Engineer: The surface in question is a mostly helical patch on an ECF-type RNA polymerase sigma factor from Flavobacteriaceae, with aromatic and aliphatic side chains amid acidic ones. A 63-residue minibinder covers it.

The target sequence is: MNHKVLNELLKKGDEHSFTLIFEALYQPLVAYMMQYVDKAADAEDIAQNTFIKLWERKDHLDLNISVKSYMYSTAYNMFIDTYRKKKKQQTYLDQLKSETLVSLTEEPDELLEHKLKLVAKAVEALPERCRLIFIMHKKQGHSHKEIAHQLRISTKTVEAQLRIAYTRLREELKNRPDLYLMVVTAKSPIFK

The starting binder is: NNNRPLTAAERGELFKIALRLHIALTKGDEERAEEVRKELAEFVKEYPGAQPIVDKYRESGLI

The two are predicted to dock like this:
Amino acid sequence: MNHKVLNELLKKGDEHSFTLIFEALYQPLVAYMMQYVDKAADAEDIAQNTFIKLWERKDHLDLNISVKSYMYSTAYNMFIDTYRKKKKQQTYLDQLKSETLVSLTEEPDELLEHKLKLVAKAVEALPERCRLIFIMHKKQGHSHKEIAHQLRISTKTVEAQLRIAYTRLREELKNRPDLYLMVVTAKSPIFK
Amino acid sequence: NNNRPLTAAERGELFKIALRLHIALTKGDEERAEEVRKELAEFVKEYPGAQPIVDKYRESGLI
């Protein structure tokens, strides 16, 4: 089914067209959300709400954009709104949100599962000390003070180790800035 | 175990049924809505662990 015909049917509220989109995109969209959230249930909730929003907003659907691009950006915005309410990292996330959307629209064929595996591989390549501190901070949500306390080191040492981790990840992923953005914007599922 | 939690695939299938019911309800297509309600009932009969999720969908107004 071509791009514009599908979008016209979606705007008309065609159930079969919505079912086809669900079958094509639901599991990929859940997998995409897994790069940002730890629990499968949270990723599923966002994906499900994204489909509900597509139905609610179908009359405003732009016939000239892909539904895939719309669904991915909508899901990401829902995550950002949830994350913003829980944590005040607004400026950083807003910058990464813009770069992430561009990456997704330019590389639609690469599976998100593959991207997550590449990110996991880059984190595993970190030196042991900074890798541990990175995991505690990024995956487990520990503050610099909590990490310093648990490891019996100074907060300055925690900050230095995190800086080493991000510097190395930026170099390892220098040819894949989309993957580096995944590292800085979400808890990584690679350590589960 | 008949009352086990649903798998990820089963949760996805359940939501697909719920979405189709939501579509029929919002279009006012009573005949279609009844057809999909029967599918939902059959799903819950086969997978009793679905009932709490169906209850959540009703409480939220999705169905």

How should I read your answers?

Analyst: Every structure and outcome here is a model's prediction, untested by experiment. Each candidate is made from the best design so far and compared with it.

Engineer: We have to decide what to keep, so should R11→K bind worse than the starting design?

Analyst: Yes, it is predicted to bind worse. The binder's R11, in helix 1, forms a salt bridge with the target's E44. Lysine keeps that bridge, but the pose shifts, so the contact alone doesn't explain the loss.

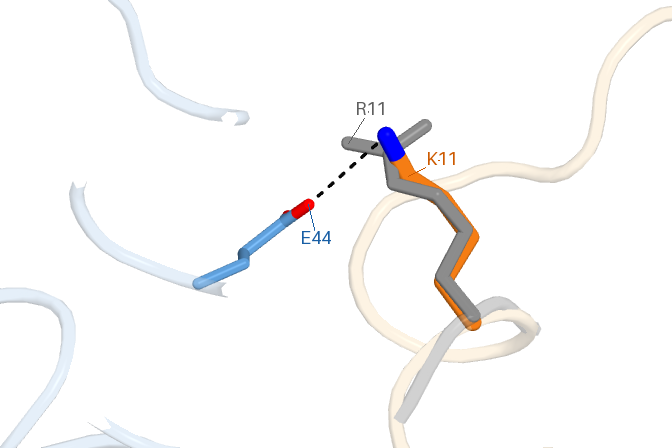
R11→K beside the target's E44, with the old side chain gray, the new one orange and target residues blue. In every panel, a dashed line is a polar contact in that particular model; the text goes by what most predictions agree on, which may be fewer bonds.

Engineer: True or false: L19→I, I23→K and T26→Q together would favor binding.

Analyst: False; they are predicted to disfavor it strongly. All three sit in helix 1, where L19 rests against the target's F51, I23 against its E15, F18 and W55, and T26 touches and hydrogen-bonds to W55. The candidate has no reliable placement. Disturbing this largely nonpolar contact may be the cause, but I can't separate the substitutions.

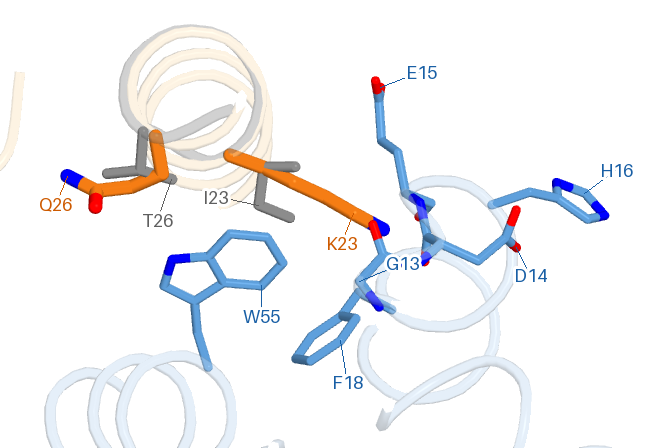
I23→K and T26→Q laid onto the earlier pose, near the target's E15, F18 and W55.

Engineer: Do K16→R, T26→I and R32→K together disrupt association?

Analyst: Yes, severely, in the prediction. The binder's K16 lies against the target's F22 and pairs with E23, while R32, in helix 2, pairs with E15. Both charges are conserved, but isoleucine lacks the hydroxyl that threonine offers the target's W55. With no trustworthy pose, the blame stays unassigned.

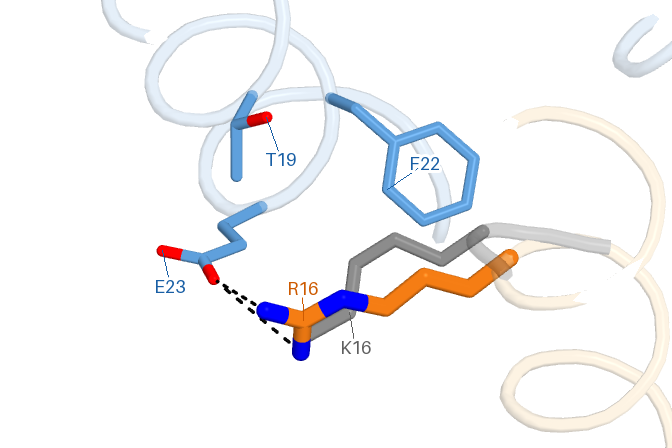
K16→R with the target's T19, F22 and E23.

Engineer: Should G12→M bind worse than the best design so far?

Analyst: No, its predicted binding is about the same. The binder's G12, in helix 1, only grazes the target's F22 and Y26; methionine settles against both and reaches Q27. The pose shifts, and the binder's L19 gains contact with the target's F18 and F22, while its R20 loses a salt bridge to E15. Gains and losses may cancel.

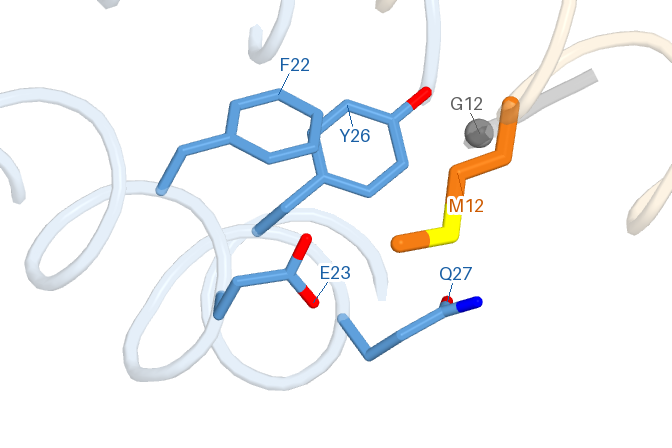
G12→M with the target's F22, E23, Y26 and Q27.

Engineer: True or false: R32→F would favor binding.

Analyst: False; predicted binding is essentially unaffected. Phenylalanine trades the salt bridge with the target's E15 for packing against it, and the binder's Y57 gains a hydrogen bond to the target's Q48. The bridge from position 32 seems replaceable.

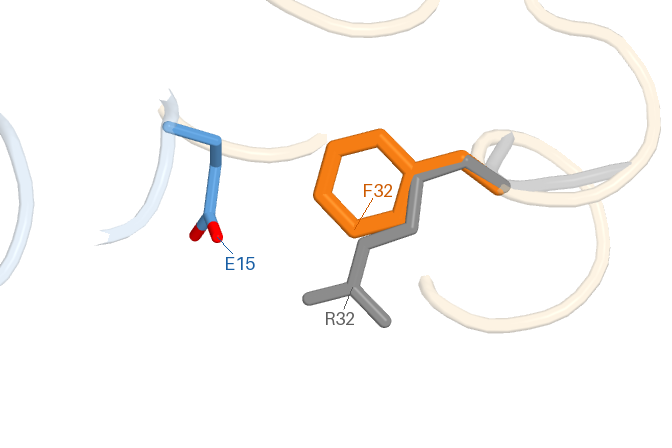
R32→F beside the target's E15, with the old binder laid onto the new pose.

Engineer: Does I23→K alone disrupt association?

Analyst: Yes, predicted association is badly disrupted, and no dependable pose remains. Isoleucine nestles against the target's E15, F18 and W55. Despite the nearby glutamate, lysine probably brings a charge where the rings need a nonpolar partner. This substitution could account for the earlier triple's result, though that doesn't clear the other two.

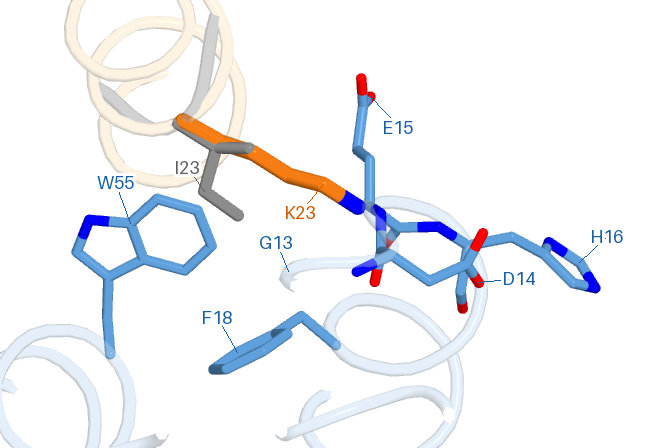
I23→K laid onto the earlier pose, near the target's E15, F18 and W55.

Engineer: Should we expect R11→H to bind worse?

Analyst: Yes, it is predicted to be worse. Histidine touches the target's E44 and hydrogen-bonds to it and Q48, but the salt bridge is gone. A shorter, mostly neutral side chain may suit this acidic spot less well, although lysine showed that charge alone is no guarantee.

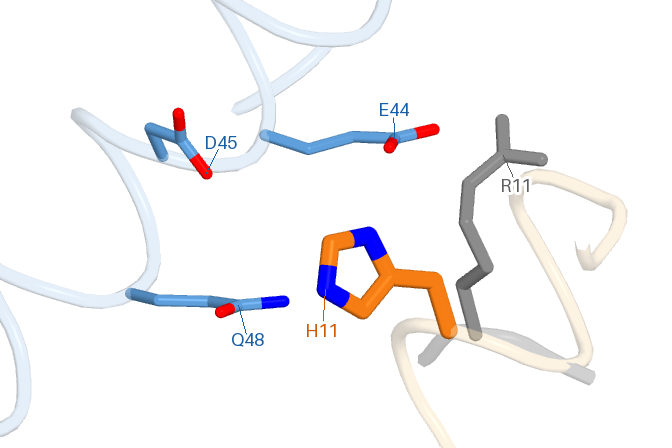
R11→H with the target's E44, D45 and Q48.

Engineer: True or false: V36→I would favor binding.

Analyst: True, by prediction, and it becomes the best design so far. The binder's V36, in helix 2, has no consistent target contact, and isoleucine just brushes the target's E15. That hardly explains the gain; the extra carbon might improve the binder's own packing.

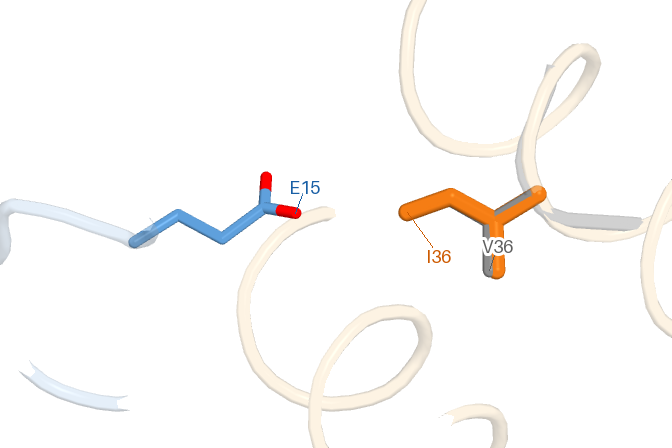
V36→I near the target's E15, with the old binder laid onto the new pose.

Engineer: Does K56→E disrupt association?

Analyst: No, modelled association is about unchanged, so K56 stays. This helix 3 lysine only skims the target's D45. Glutamate makes no lasting contact, while the binder's E59 picks up one with the target's H137. Reversing a charge so loosely engaged apparently costs little.

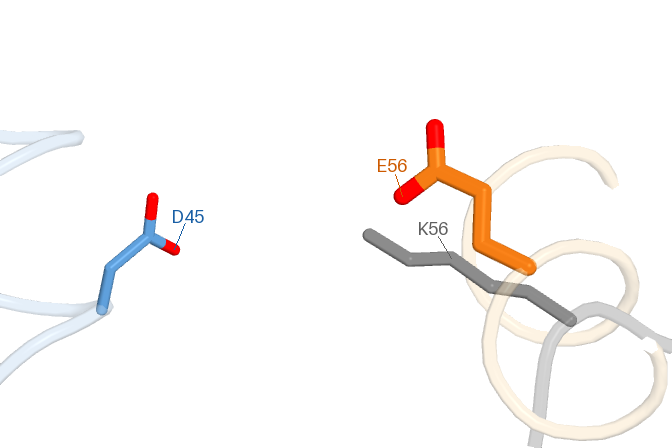
K56→E near the target's D45.

Engineer: For our shortlist, should G12→K bind worse than the best design so far?

Analyst: No, it is predicted to bind better, and we carry it forward. Where glycine scarcely reached, lysine lays its carbon chain against the target's F22 and Y26 and forms a salt bridge with E23. Methionine also covered those rings without a gain, which suggests the charge matters, though that comparison predates V36→I. Nearby, the binder's L19 moves from the target's F51 to F18, and its E13 comes close to the like-charged E23.

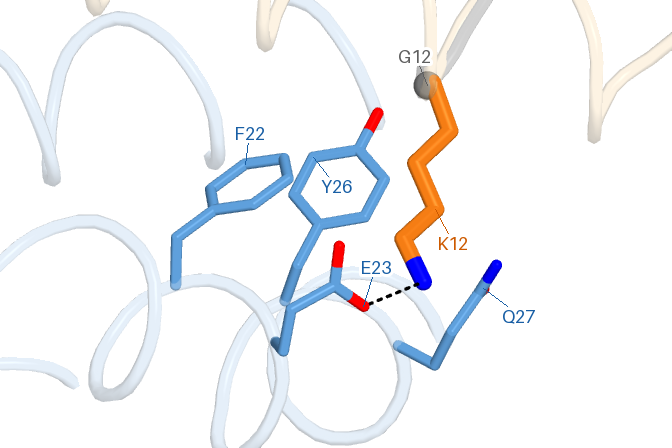
G12→K with the target's F22, E23, Y26 and Q27.

Engineer: True or false: R11→N, E13→D and F15→L together would favor binding.

Analyst: False; they are predicted to disfavor it. In helix 1, asparagine gives up the bridge to the target's E44, and aspartate no longer sits close to E23. The binder's F15 lay against the target's F22, Q48 and I52; leucine meets F18, I52 and W55 in a different pose. Any relief of repulsion seems outweighed, but no substitution is isolated.

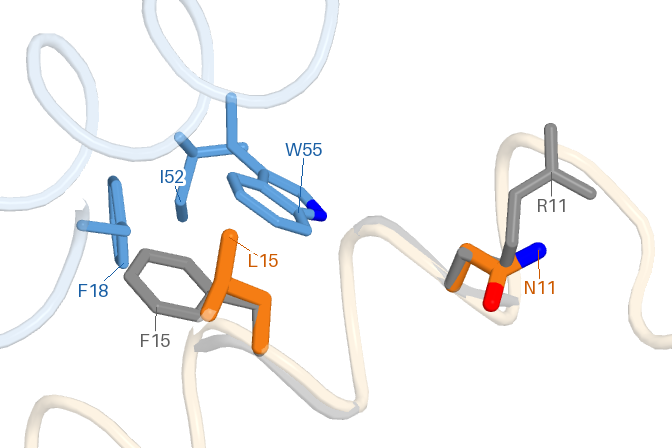
F15→L and R11→N with the target's F18, I52 and W55, the old binder laid onto the new pose.

Engineer: Do F15→Y, L19→W and K27→Y together disrupt association?

Analyst: Yes, the predicted loss is large, with no credible pose. The binder's F15 and L19 sit against the target's nonpolar patch around F22. Its K27, also in helix 1, touches the target's W55 and hydrogen-bonds to the G13 backbone. Bulkier rings may crowd the interface, though I can't say which matters most.

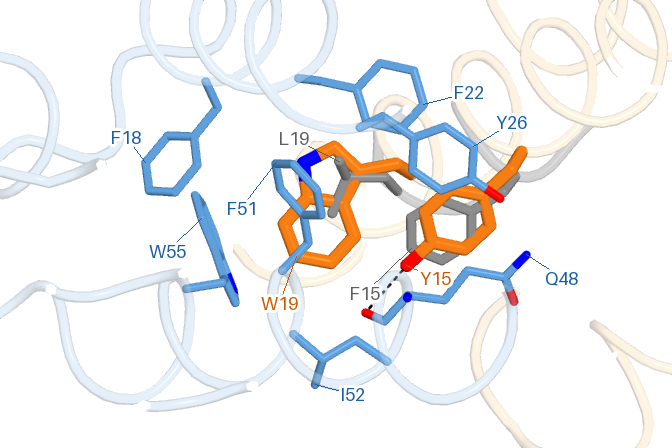
F15→Y and L19→W among the target's F18, F22, F51, I52 and W55.

Engineer: Should a candidate with N1→M, K38→E and L62→A bind worse?

Analyst: No, it is expected to bind better, and all three substitutions are kept. Binder position 1, in a loop, and position 38, in helix 2, have no stable target contact before or after. In the terminal loop, alanine keeps only a glancing touch where L62 rested on the target's I52. The binder's F15 gains contact with the target's F51, perhaps through closer seating, but no single substitution can take the credit.

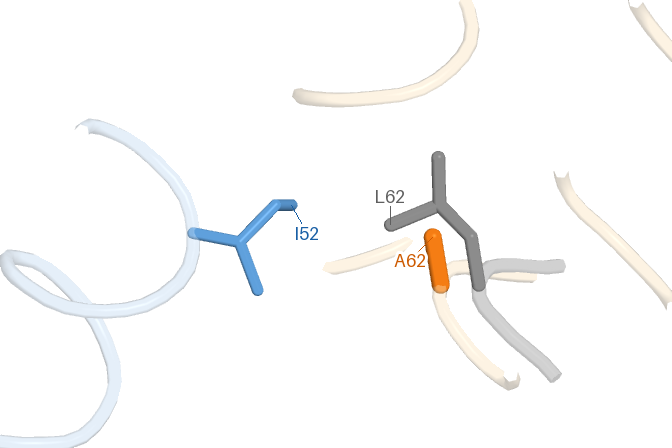
L62→A beside the target's I52.

Engineer: True or false: K12→A would favor binding.

Analyst: False; it is predicted to disfavor binding heavily. Alanine still touches the target's Y26 but loses F22 and the salt bridge to E23. The binder's H22 also loses its hydrogen bond to the target's E56. This supports the inference that position 12 benefits from both length and positive charge.

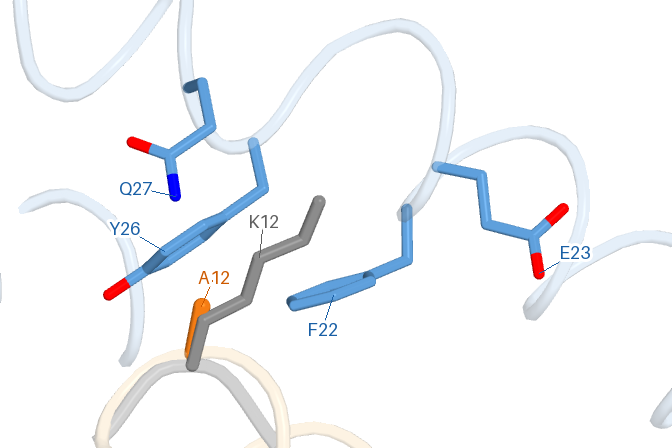
K12→A with the target's F22, E23, Y26 and Q27.

Engineer: Does F15→Y alone disrupt association?

Analyst: Yes, predicted association weakens. Phenylalanine fits against the target's F22, Q48, F51 and I52. Tyrosine keeps F22 and Q48 and adds a hydrogen bond to the Q48 backbone, but loses F51 and I52. The hydroxyl probably draws the ring away from nonpolar packing worth more than the new bond.

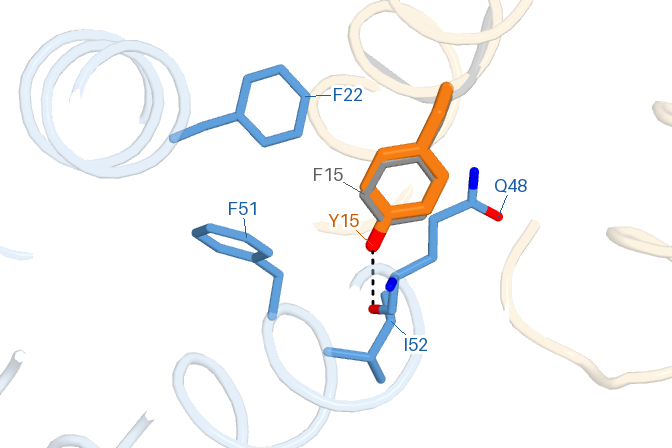
F15→Y with the target's F22, Q48, F51 and I52.

Engineer: On the present design, should R11→K bind worse?

Analyst: No, this time predicted binding is about the same, and R11 stays. Either side chain forms the salt bridge with the target's E44. The earlier loss came with a shift in pose, so the intervening substitutions may hold the binder steadily enough to tolerate lysine.

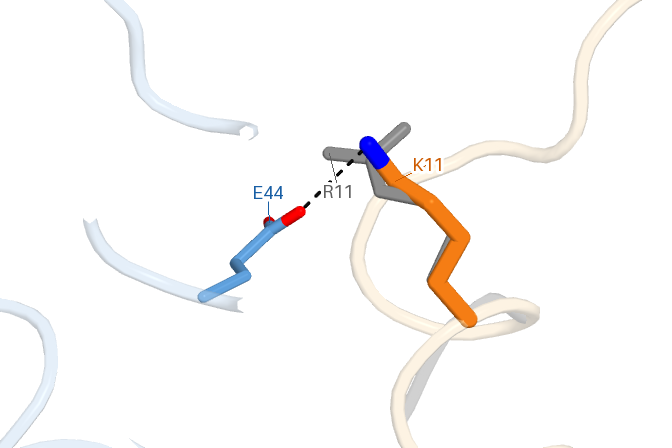
R11→K beside the target's E44.

Engineer: True or false: K12→Q, T26→D and K56→Y together would favor binding.

Analyst: False; predicted binding is far worse. Glutamine stays against the target's F22 and Y26 but swaps the E23 salt bridge for a hydrogen bond to Q27. Aspartate keeps the hydrogen bond to the target's W55, packs against it and pairs with K58. The binder's K56, by now bridged to the target's D45, becomes a tyrosine that touches and hydrogen-bonds to it. The binder's R20 also loses its bridge to the target's E15. Making the binder more negative against an acidic surface plausibly hurts, though the individual effects are unknown.

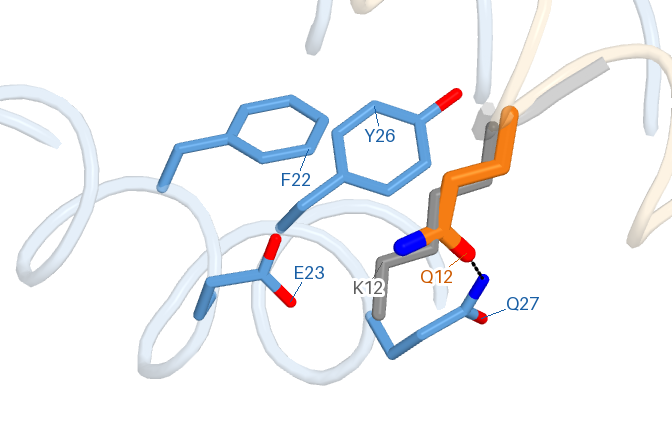
K12→Q with the target's F22, E23, Y26 and Q27.

Engineer: Which design comes out best overall?

Analyst: The one carrying V36→I, G12→K, N1→M, K38→E and L62→A. It is predicted to bind far better than the start, with a confidently modelled interface.

Its sequence is: MNNRPLTAAERKELFKIALRLHIALTKGDEERAEEIREELAEFVKEYPGAQPIVDKYRESGAI

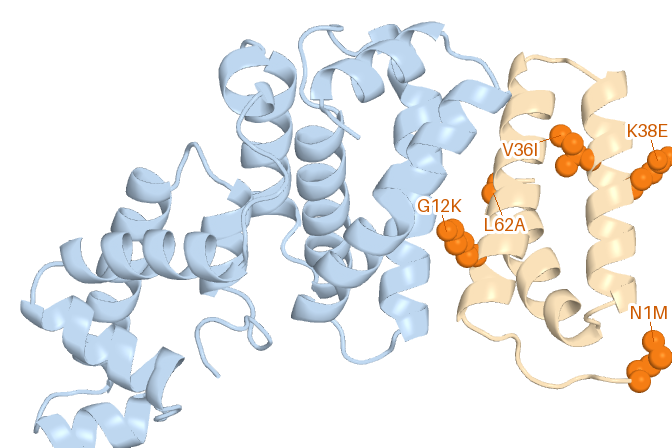
The final complex, with the target pale blue, the binder pale orange and side chains that differ from the start as orange spheres.

Engineer: What does this target want from a binder?

Analyst: The predictions favor a helix with a nonpolar center: the binder's F15, L19 and I23 against the target's F18, F22, F51, I52 and W55. Single substitutions support phenylalanine at 15 and isoleucine at 23; L19 and T26, which hydrogen-bonds to the target's W55, changed only in combinations.

Around that center, they favor long, positive side chains: the binder's K12 and K16 at the target's E23, R11 at E44, and R20 at E15. The evidence is clearest for K12, which also covers aromatic rings. Binder positions 32 and 56 each tolerated a substitution, and isoleucine at 36 is favored despite minimal contact.

They argue against lysine at 23, tyrosine at 15, alanine at 12 and histidine at 11, and against assuming that a new hydrogen bond repays lost packing or a lost salt bridge.